# Shaping a minibinder for an archaeal YbaK-like domain

The target is an archaeal protein containing a YbaK/aminoacyl-tRNA synthetase-associated domain.

Target sequence: MENEYTKKLQDYIRRNGVDCSLFTYDDSCHSVQAACKATGAAPEEFVKSICFMADDGIVVAIVRGCDRVLPRRIGEALEAPVPRIARACEVLSHTGFPAGGVPPIGFDACFLIDEAVLELPCVWAGGGSDSGLIKIAPEEIIRHTGARRTRLT

Its site includes the hydrophobic Val32, Phe46, Ile50 and Ile85, the positively charged Lys48, Arg68, Arg84 and Arg87, and stretches of exposed loop backbone. The binder has 84 residues and meets this site with a four-stranded sheet and nearby loops.

Starting binder: MSLKESLQKDLKELTEEEIQEGVDLIKKVLGPDDSKIEVEIDKDVGFGDYIVFIKKKENGKEIEYVFYFDAQNGEWEFYNVEEN

The predicted pose of the binder on its target:
């Protein structure tokens, strides 16, 4: 029933005392529509973790699902060359979670969180796999990742 | 396999209109000839978003174009070009 990525994230949450809820579902939460049906949440409550490869590792951009990341703003925030979008294999190897399920916590990376996300009291995000979702406050994300607050969109 | 067939194969959750819009944008950026391109798709970033890499060989170099599909808005965006 529980896959290895969901268990990995649960272990991180417990070990680090993260104030959040992790849910697993029988069906895939692959689309916003499926996620809304599974959770009862509005589409505006969802965020995505978009991974980029920089010279010194993976950068995770956390933005609202309705927003688009401007990669040059990542370069500006980091005072570094504009990073490229990570490949699925790089996502898995650097985060420990598969593309499509990357949570906003649970691994070491350079985290950036868009200012628009901080306007939400709570968000839904990838929960380790395509059948898992995490509900978490943006400030809790910052507390556990050190995510930098910046304008990414 | 045509560009459209490649996108349809891997982006099964998109509507026919969304697929066609992707084809149109890719051809606008690369030109109408899709005979020498290779499509690679990262399945999703989360909640149905997709990153589409289009590789094309020109003059012995491999050029990679990166496109993003925003599922919530049903829109495609051209991100950048990388030379490898």
């Amino acid at each position: 029933m529980e896959n290895e990525y969901t268990k990995k994230l649960q272990d991180y949450i417990r070990r680090n005392g993260v104030d959040c809820s992790l849910f697993t579902y029988d069906d895939s939460c692959h689309s916003v529509q499926a996620a809304c049906k599974a959770t009862g949440a509005a589409p505006e409550e969802f965020v995505k973790s978009i991974c980029f490869m920089a010279d010194d590792g993976i950068v995770v951009a956390i933005v609202r699902g309705c927003d688009r990341v401007l990669p040059r703003r990542i370069g500006e925030a980091l005072e570094a060359p504009v990073p490229r979008i990570a490949r699925a294999c790089e996502v898995l190897s650097h985060t420990g979670f598969p593309a499509g399920g990357v949570p906003p916590i649970g691994f070491d990376a350079c985290f950036l969180i868009d200012e628009a996300v901080l306007e939400l009291p709570c968000v839904w995000a990838g929960g380790g796999s395509d059948s898992g979702l995490i509900k978490i406050a943006p400030e809790e994300i910052i507390r556990h990742t050190g995510a930098r607050r910046t304008r990414l969109t | 396999m045509s560009l459209k067939e490649s996108l349809q194969k891997d982006l099964k959750e998109l509507t026919e209109e969304e697929i066609q819009e992707g084809v149109d944008l890719i051809k606008k950026v690369l030109g109408p000839d899709d005979s020498k391109i290779e499509v690679e798709i990262d399945k999703d970033v989360g909640f149905g978003d997709y990153i589409v890499f289009i590789k094309k060989k020109e003059n012995g170099k491999e050029i990679e174009y990166v496109f993003y599909f925003d599922a919530q808005n049903g829109e495609w965006e051209f991100y950048n070009v990388e030379e490898n």

All structures here are computed, and each change in binding reflects how a prediction model scores the interface, not a measurement. Every mutant is made from the running best and compared with it.

## The sheet and its turns

How does I51V/Q72Y compare with the starting binder?

Prediction: It is superior by the score and becomes the running best. The binder's Gln72 touched only target Cys66, whereas Tyr72 spreads over target Val32, Pro43, Gly65 and Cys66. Val51 keeps the old contact with target Ile85. The ring's wider coverage may explain the gain, though neither replacement is tried alone.

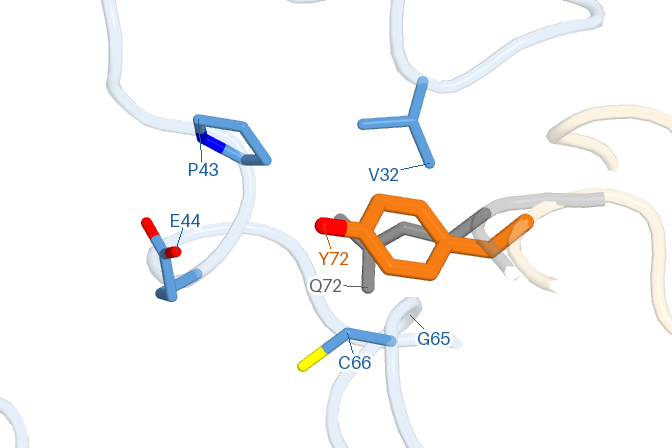
Q72Y, old side chain in gray and new in orange, with target Val32, Pro43, Gly65 and Cys66 in blue. In every panel, a dashed line is a polar contact in that particular model; the text goes by what most predictions agree on, which may be fewer bonds.

What does D42Y/Y79F/N80Q do?

Prediction: The score rates it superior, and all three replacements carry forward. In strand 1, the binder's Tyr42 extends the aspartate's footprint on target Arg87 and Ala88 to Ala86 and Ala99. In strand 4, Phe79 lacks tyrosine's hydroxyl and adds packing on target Phe52 and Val69, a nonpolar patch. Gln80 hydrogen-bonds to the backbone of target Pro83 and Ile85, where the shorter asparagine had no steady contact.

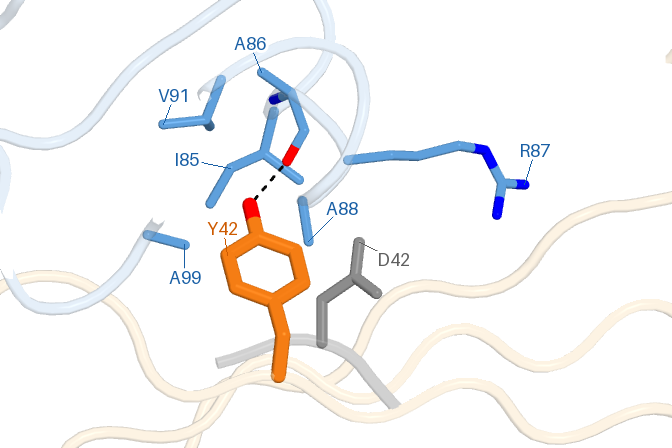
D42Y beside target Ala86, Arg87, Ala88 and Ala99.

What follows from F79M/Q80D?

Prediction: This mutant is inferior by the score. The binder's flexible Met79 only grazes target Pro71, giving up the ring's four-residue patch. Asp80 loses both backbone hydrogen bonds and hardly reaches target Arg84, despite their opposite charges.

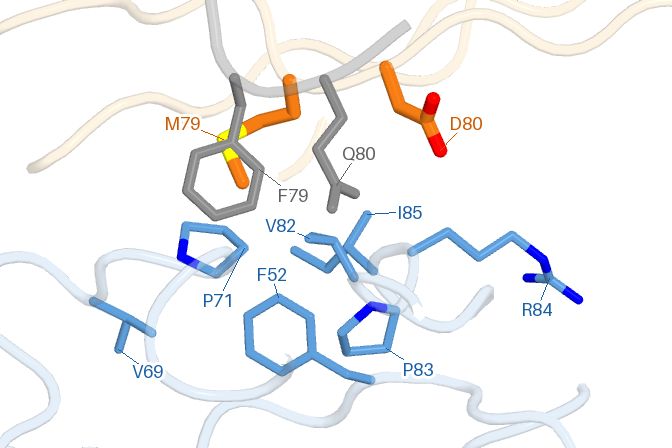
F79M/Q80D near target Phe52, Pro71, Pro83, Arg84 and Ile85.

## The loop after strand 1 and the sheet face

How does V45I/F47W/F53D/F79A fare?

Prediction: By the score it is far inferior. In the binder's loop, Ile45 moves from target Lys48 and Ile50 toward Gly100, and Trp47 trades target Ala35 and Leu133 for Val32, Pro43 and Gly65. On the sheet, Asp53 and Ala79 retain almost nothing of two rings that flanked target Ile85. Uncovering that hydrophobic surface is a likely cost.

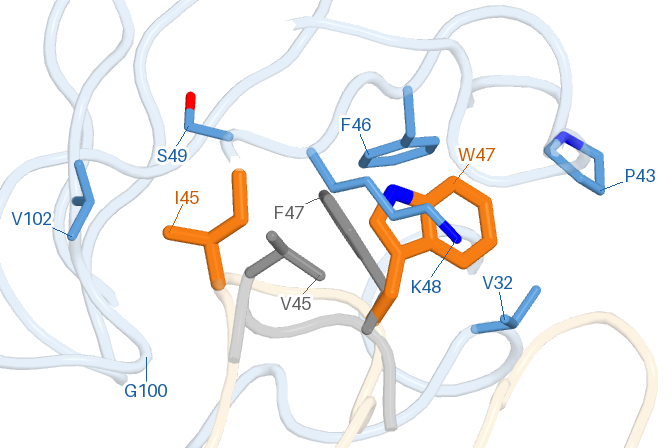
F47W/V45I with target Val32, Pro43, Phe46, Lys48 and Gly100.

Where does E40Q/G48T/V66Q/Y72I land?

Prediction: It comes out far inferior by the score. The binder's Gln40 gains a hydrogen bond to target Arg87, but Thr48 swaps glycine's backbone bond with target His30 for contact with Val32. Gln66 bonds to the backbone of target Ile85 instead of packing against it, and Ile72 loses target Pro43 and Glu44. The new polar contacts apparently do not offset the losses.

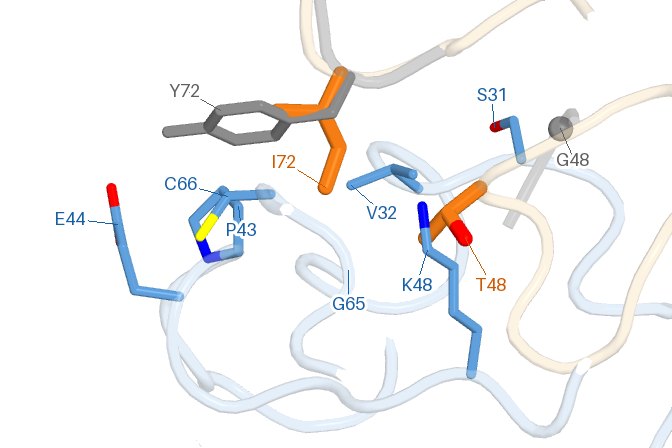
Y72I/G48T near target Val32, Pro43, Glu44 and Cys66.

What happens with V45Q/V66W/F79K?

Prediction: The result is far inferior by the score. The model cannot place this binder reliably, so there are no new contacts to interpret. All three original side chains packed against the target, and extra bulk or charge beside target Ile85 could plausibly disrupt the fit.

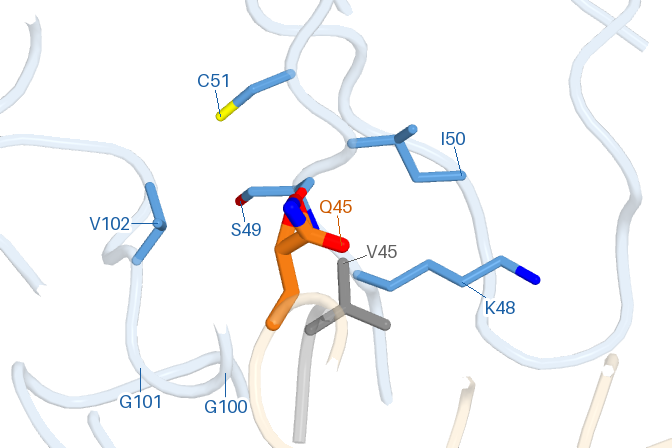
V45Q near target Lys48, Ile50 and Gly100.

And with F47T/Y68W?

Prediction: This pair is superior by the score and gives the new running best. The binder's Thr47 rests on target Gly65, leaving the phenylalanine's contacts with target Ala35, Phe46 and Leu133. In strand 3, Trp68 covers target Ile50 as well as Ile85, while binder Val45 gains a backbone bond with target Gly100. The larger ring and the resettled loop may both contribute.

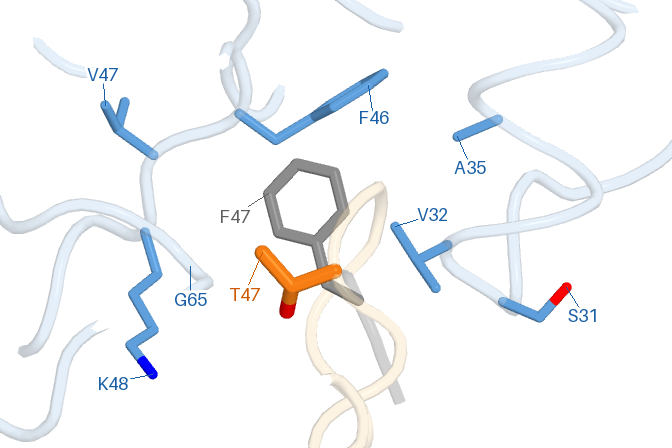
F47T with target Ala35, Phe46 and Gly65.

## The rim of the interface

What is the effect of E13Y/D49Y/E75W?

Prediction: The score judges it inferior. The binder's Tyr13 lies against target His30 as the glutamate did. Tyr49 exchanges a salt bridge with target Lys48 for packing, Trp75 loses one with target Arg68, and binder Asp70 also lets go of that arginine. Rings seem poor substitutes for several charge pairs at once.

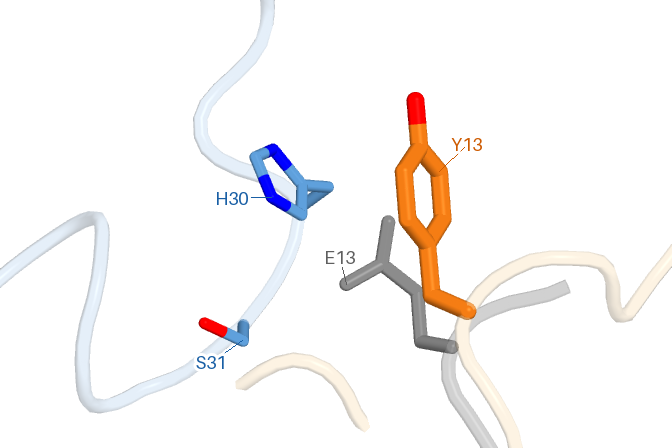
E13Y beside target His30 and Ser31.

How does K43R/G46A/E75H compare?

Prediction: It is about level by the score, and the running best stays. The binder's Arg43 loses lysine's hydrogen bond to target His30, and Ala46 trades a backbone bond with target Cys29 for contact with Ala125. His75 gives up the salt bridge to target Arg68, which suggests that this bridge alone is dispensable.

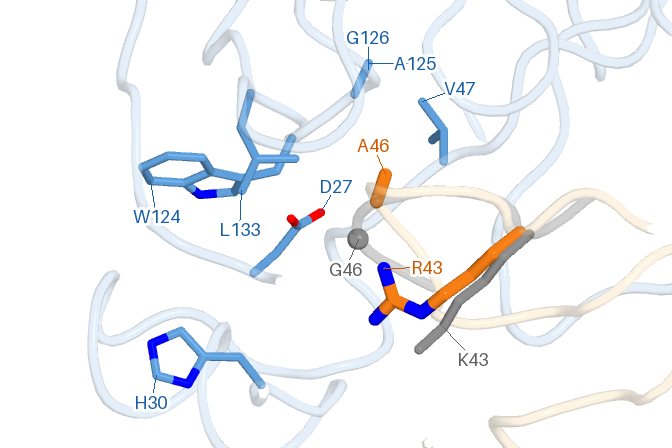
G46A/K43R near target His30, Ala125 and Gly126.

What comes of T47F/W68E/Q80N?

Prediction: The mutant proves far inferior by the score. The binder's Phe47 recovers broad packing, including target Ala35 and Leu133. However, Glu68 abandons target Ile50 and Ile85, a poor setting for a charge, and Asn80 seems too short for glutamine's backbone bonds.

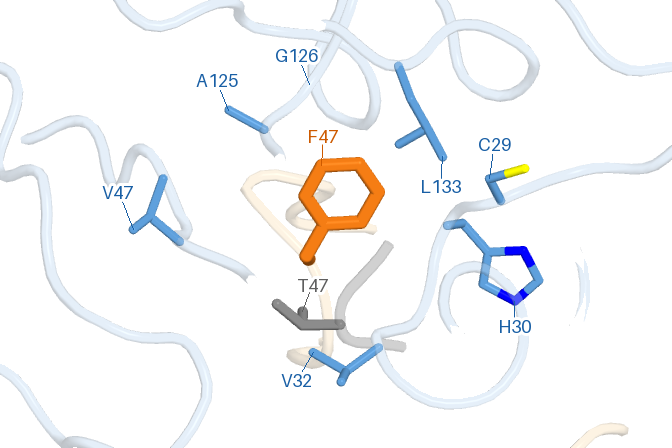
T47F among target Val47, Ala125, Gly126 and Leu133.

How does I37M/V45S turn out?

Prediction: It is inferior by the score. Binder position 37 has no steady target contact with either side chain. Ser45 adds a hydrogen bond to target Gly100 but loses valine's packing on target Cys29 and Leu133, perhaps an unfavorable trade in this loop conformation.

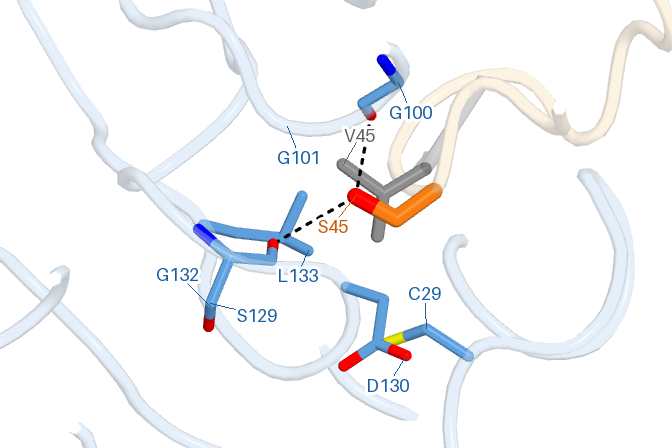
V45S near target Cys29, Gly100, Asp130 and Leu133.

What about V45I/Y72R?

Prediction: The score finds it far inferior. The binder's Ile45 keeps the backbone bond with target Gly100 but leaves target Cys29 and Leu133. Arg72 holds only target Cys66, losing the tyrosine's contacts with target Pro43 and Glu44, which probably loosens this edge.

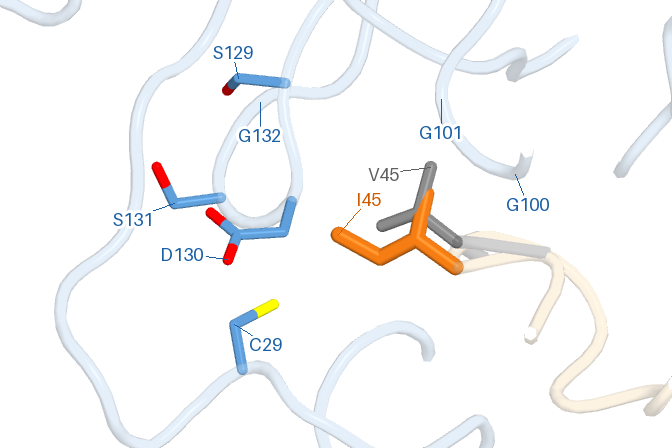
V45I beside target Cys29, Gly100, Asp130 and Ser131.

## Around the target's Ile85 and Gly100

What does F53A/E82R bring?

Prediction: By the score, a far inferior design. The binder's Ala53 cannot fill the phenylalanine's place against target Ile85, Ala86 and Arg87. Arg82 gains packing and backbone bonds there, but puts positive charge close to target Arg84 and Arg87. Lost packing and repulsion may both matter.

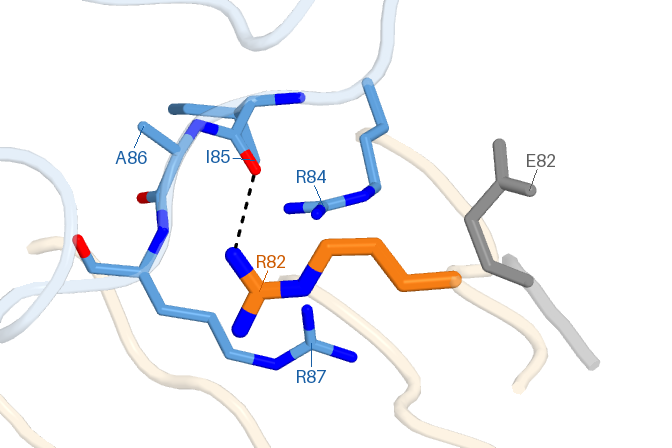
E82R beside target Arg84, Ile85, Ala86 and Arg87.

How does K43P/T47P/V66I perform?

Prediction: It ranks as inferior by the score. The binder's Pro43 touches target His30 and Gly100 without lysine's hydrogen bond, and Pro47 shifts from target Gly65 to Ala35 and Phe46. Ile66 still meets target Ile85. With gains and losses mixed, the contacts offer no clear cause.

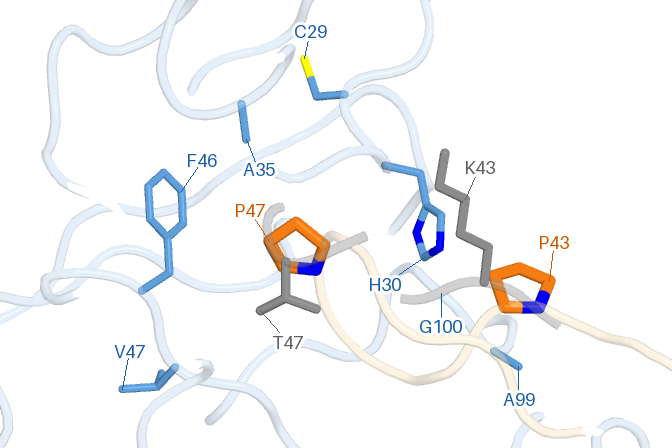
T47P/K43P with target His30, Ala35, Phe46 and Gly100.

Where does V51M/V66L stand?

Prediction: This mutant is inferior by the score. The binder's Met51 only brushes target Ile50 and Ile85, and Leu66 packs on target Ile85 as valine did. The added bulk gains little, and it replaces two valines, which are well suited to strands.

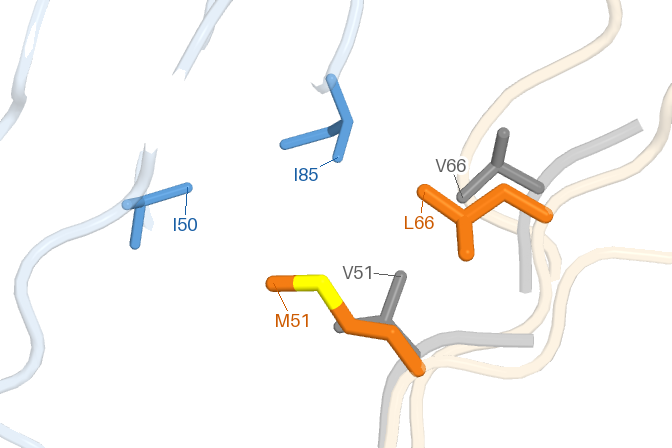
V66L/V51M facing target Ile50 and Ile85.

What results from D70N/Q80G?

Prediction: The score places it as far inferior. The binder's Asn70 exchanges the salt bridge with target Arg68 for a bond to the backbone of target Gly65. Gly80 has no side chain to reach target Pro83, Arg84 or Ile85, and may also make strand 4 less stable.

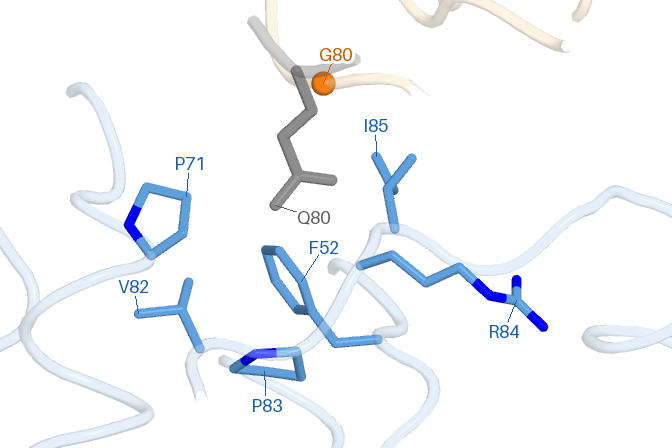
Q80G near target Pro83, Arg84 and Ile85.

How does K43P/D44A/V45S/G46P fare?

Prediction: It is superior by the score, and all four replacements are kept. The binder's Pro43 leaves target His30 and takes over the backbone bond with target Gly100 from position 45. Ser45 and Pro46 now lie against target Lys48, with Pro46 also covering target Leu133, while Ala44 remains marginal. Binder Tyr42 regains target Ala86, Arg87 and Ala88. K43P and V45S each appeared in an inferior mutant, so the benefit likely depends on reshaping the loop as a whole, perhaps stiffened by its prolines.

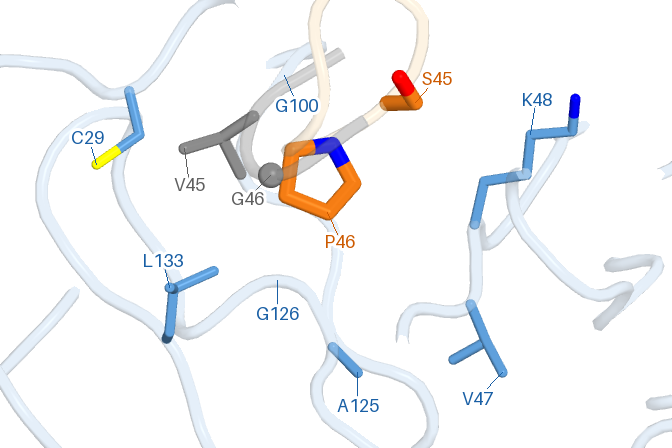
G46P/V45S near target Lys48, Gly100 and Leu133.

## What the target asks of a binder

That mutant is the best overall, far superior to the start by the score, with a confidently predicted interface.

Final binder: MSLKESLQKDLKELTEEEIQEGVDLIKKVLGPDDSKIEVEIYPASPTGDYVVFIKKKENGKEIEYVFWFDAYNGEWEFFQVEEN

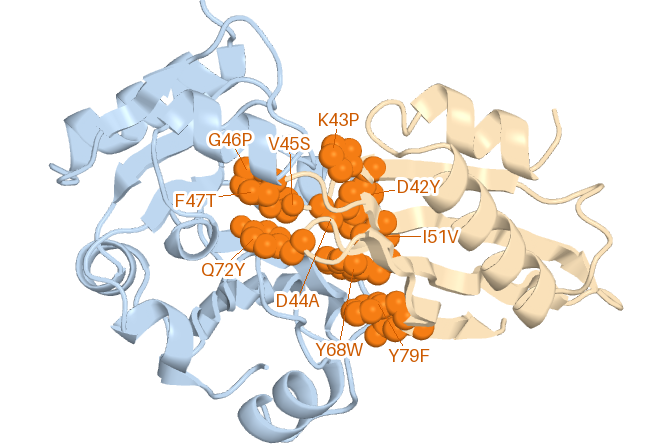
The final complex, target in pale blue and binder in pale orange, with side chains changed from the start as orange spheres.

Because replacements came in groups, the role of each position is an inference. The predictions favor a hydrophobic sheet face around target Ile85: rings at binder positions 53, 68 and 79, with compact valines at 51 and 66. They favor tyrosines at binder positions 42 and 72 to cover the edges, and glutamine at 80, long enough to bond to the target's backbone.

At the rim, the predictions favor acidic binder residues at 49, 64 and 70, facing target Lys48, Arg87 and Arg68 respectively, while position 75 looks more tolerant. In the binder's loop they favor Pro43, Ala44, Ser45 and Pro46 together, followed by Thr47. They disfavor removing the sheet's rings, enlarging its valines, shortening Gln80, and placing positive charge beside target Arg84 and Arg87.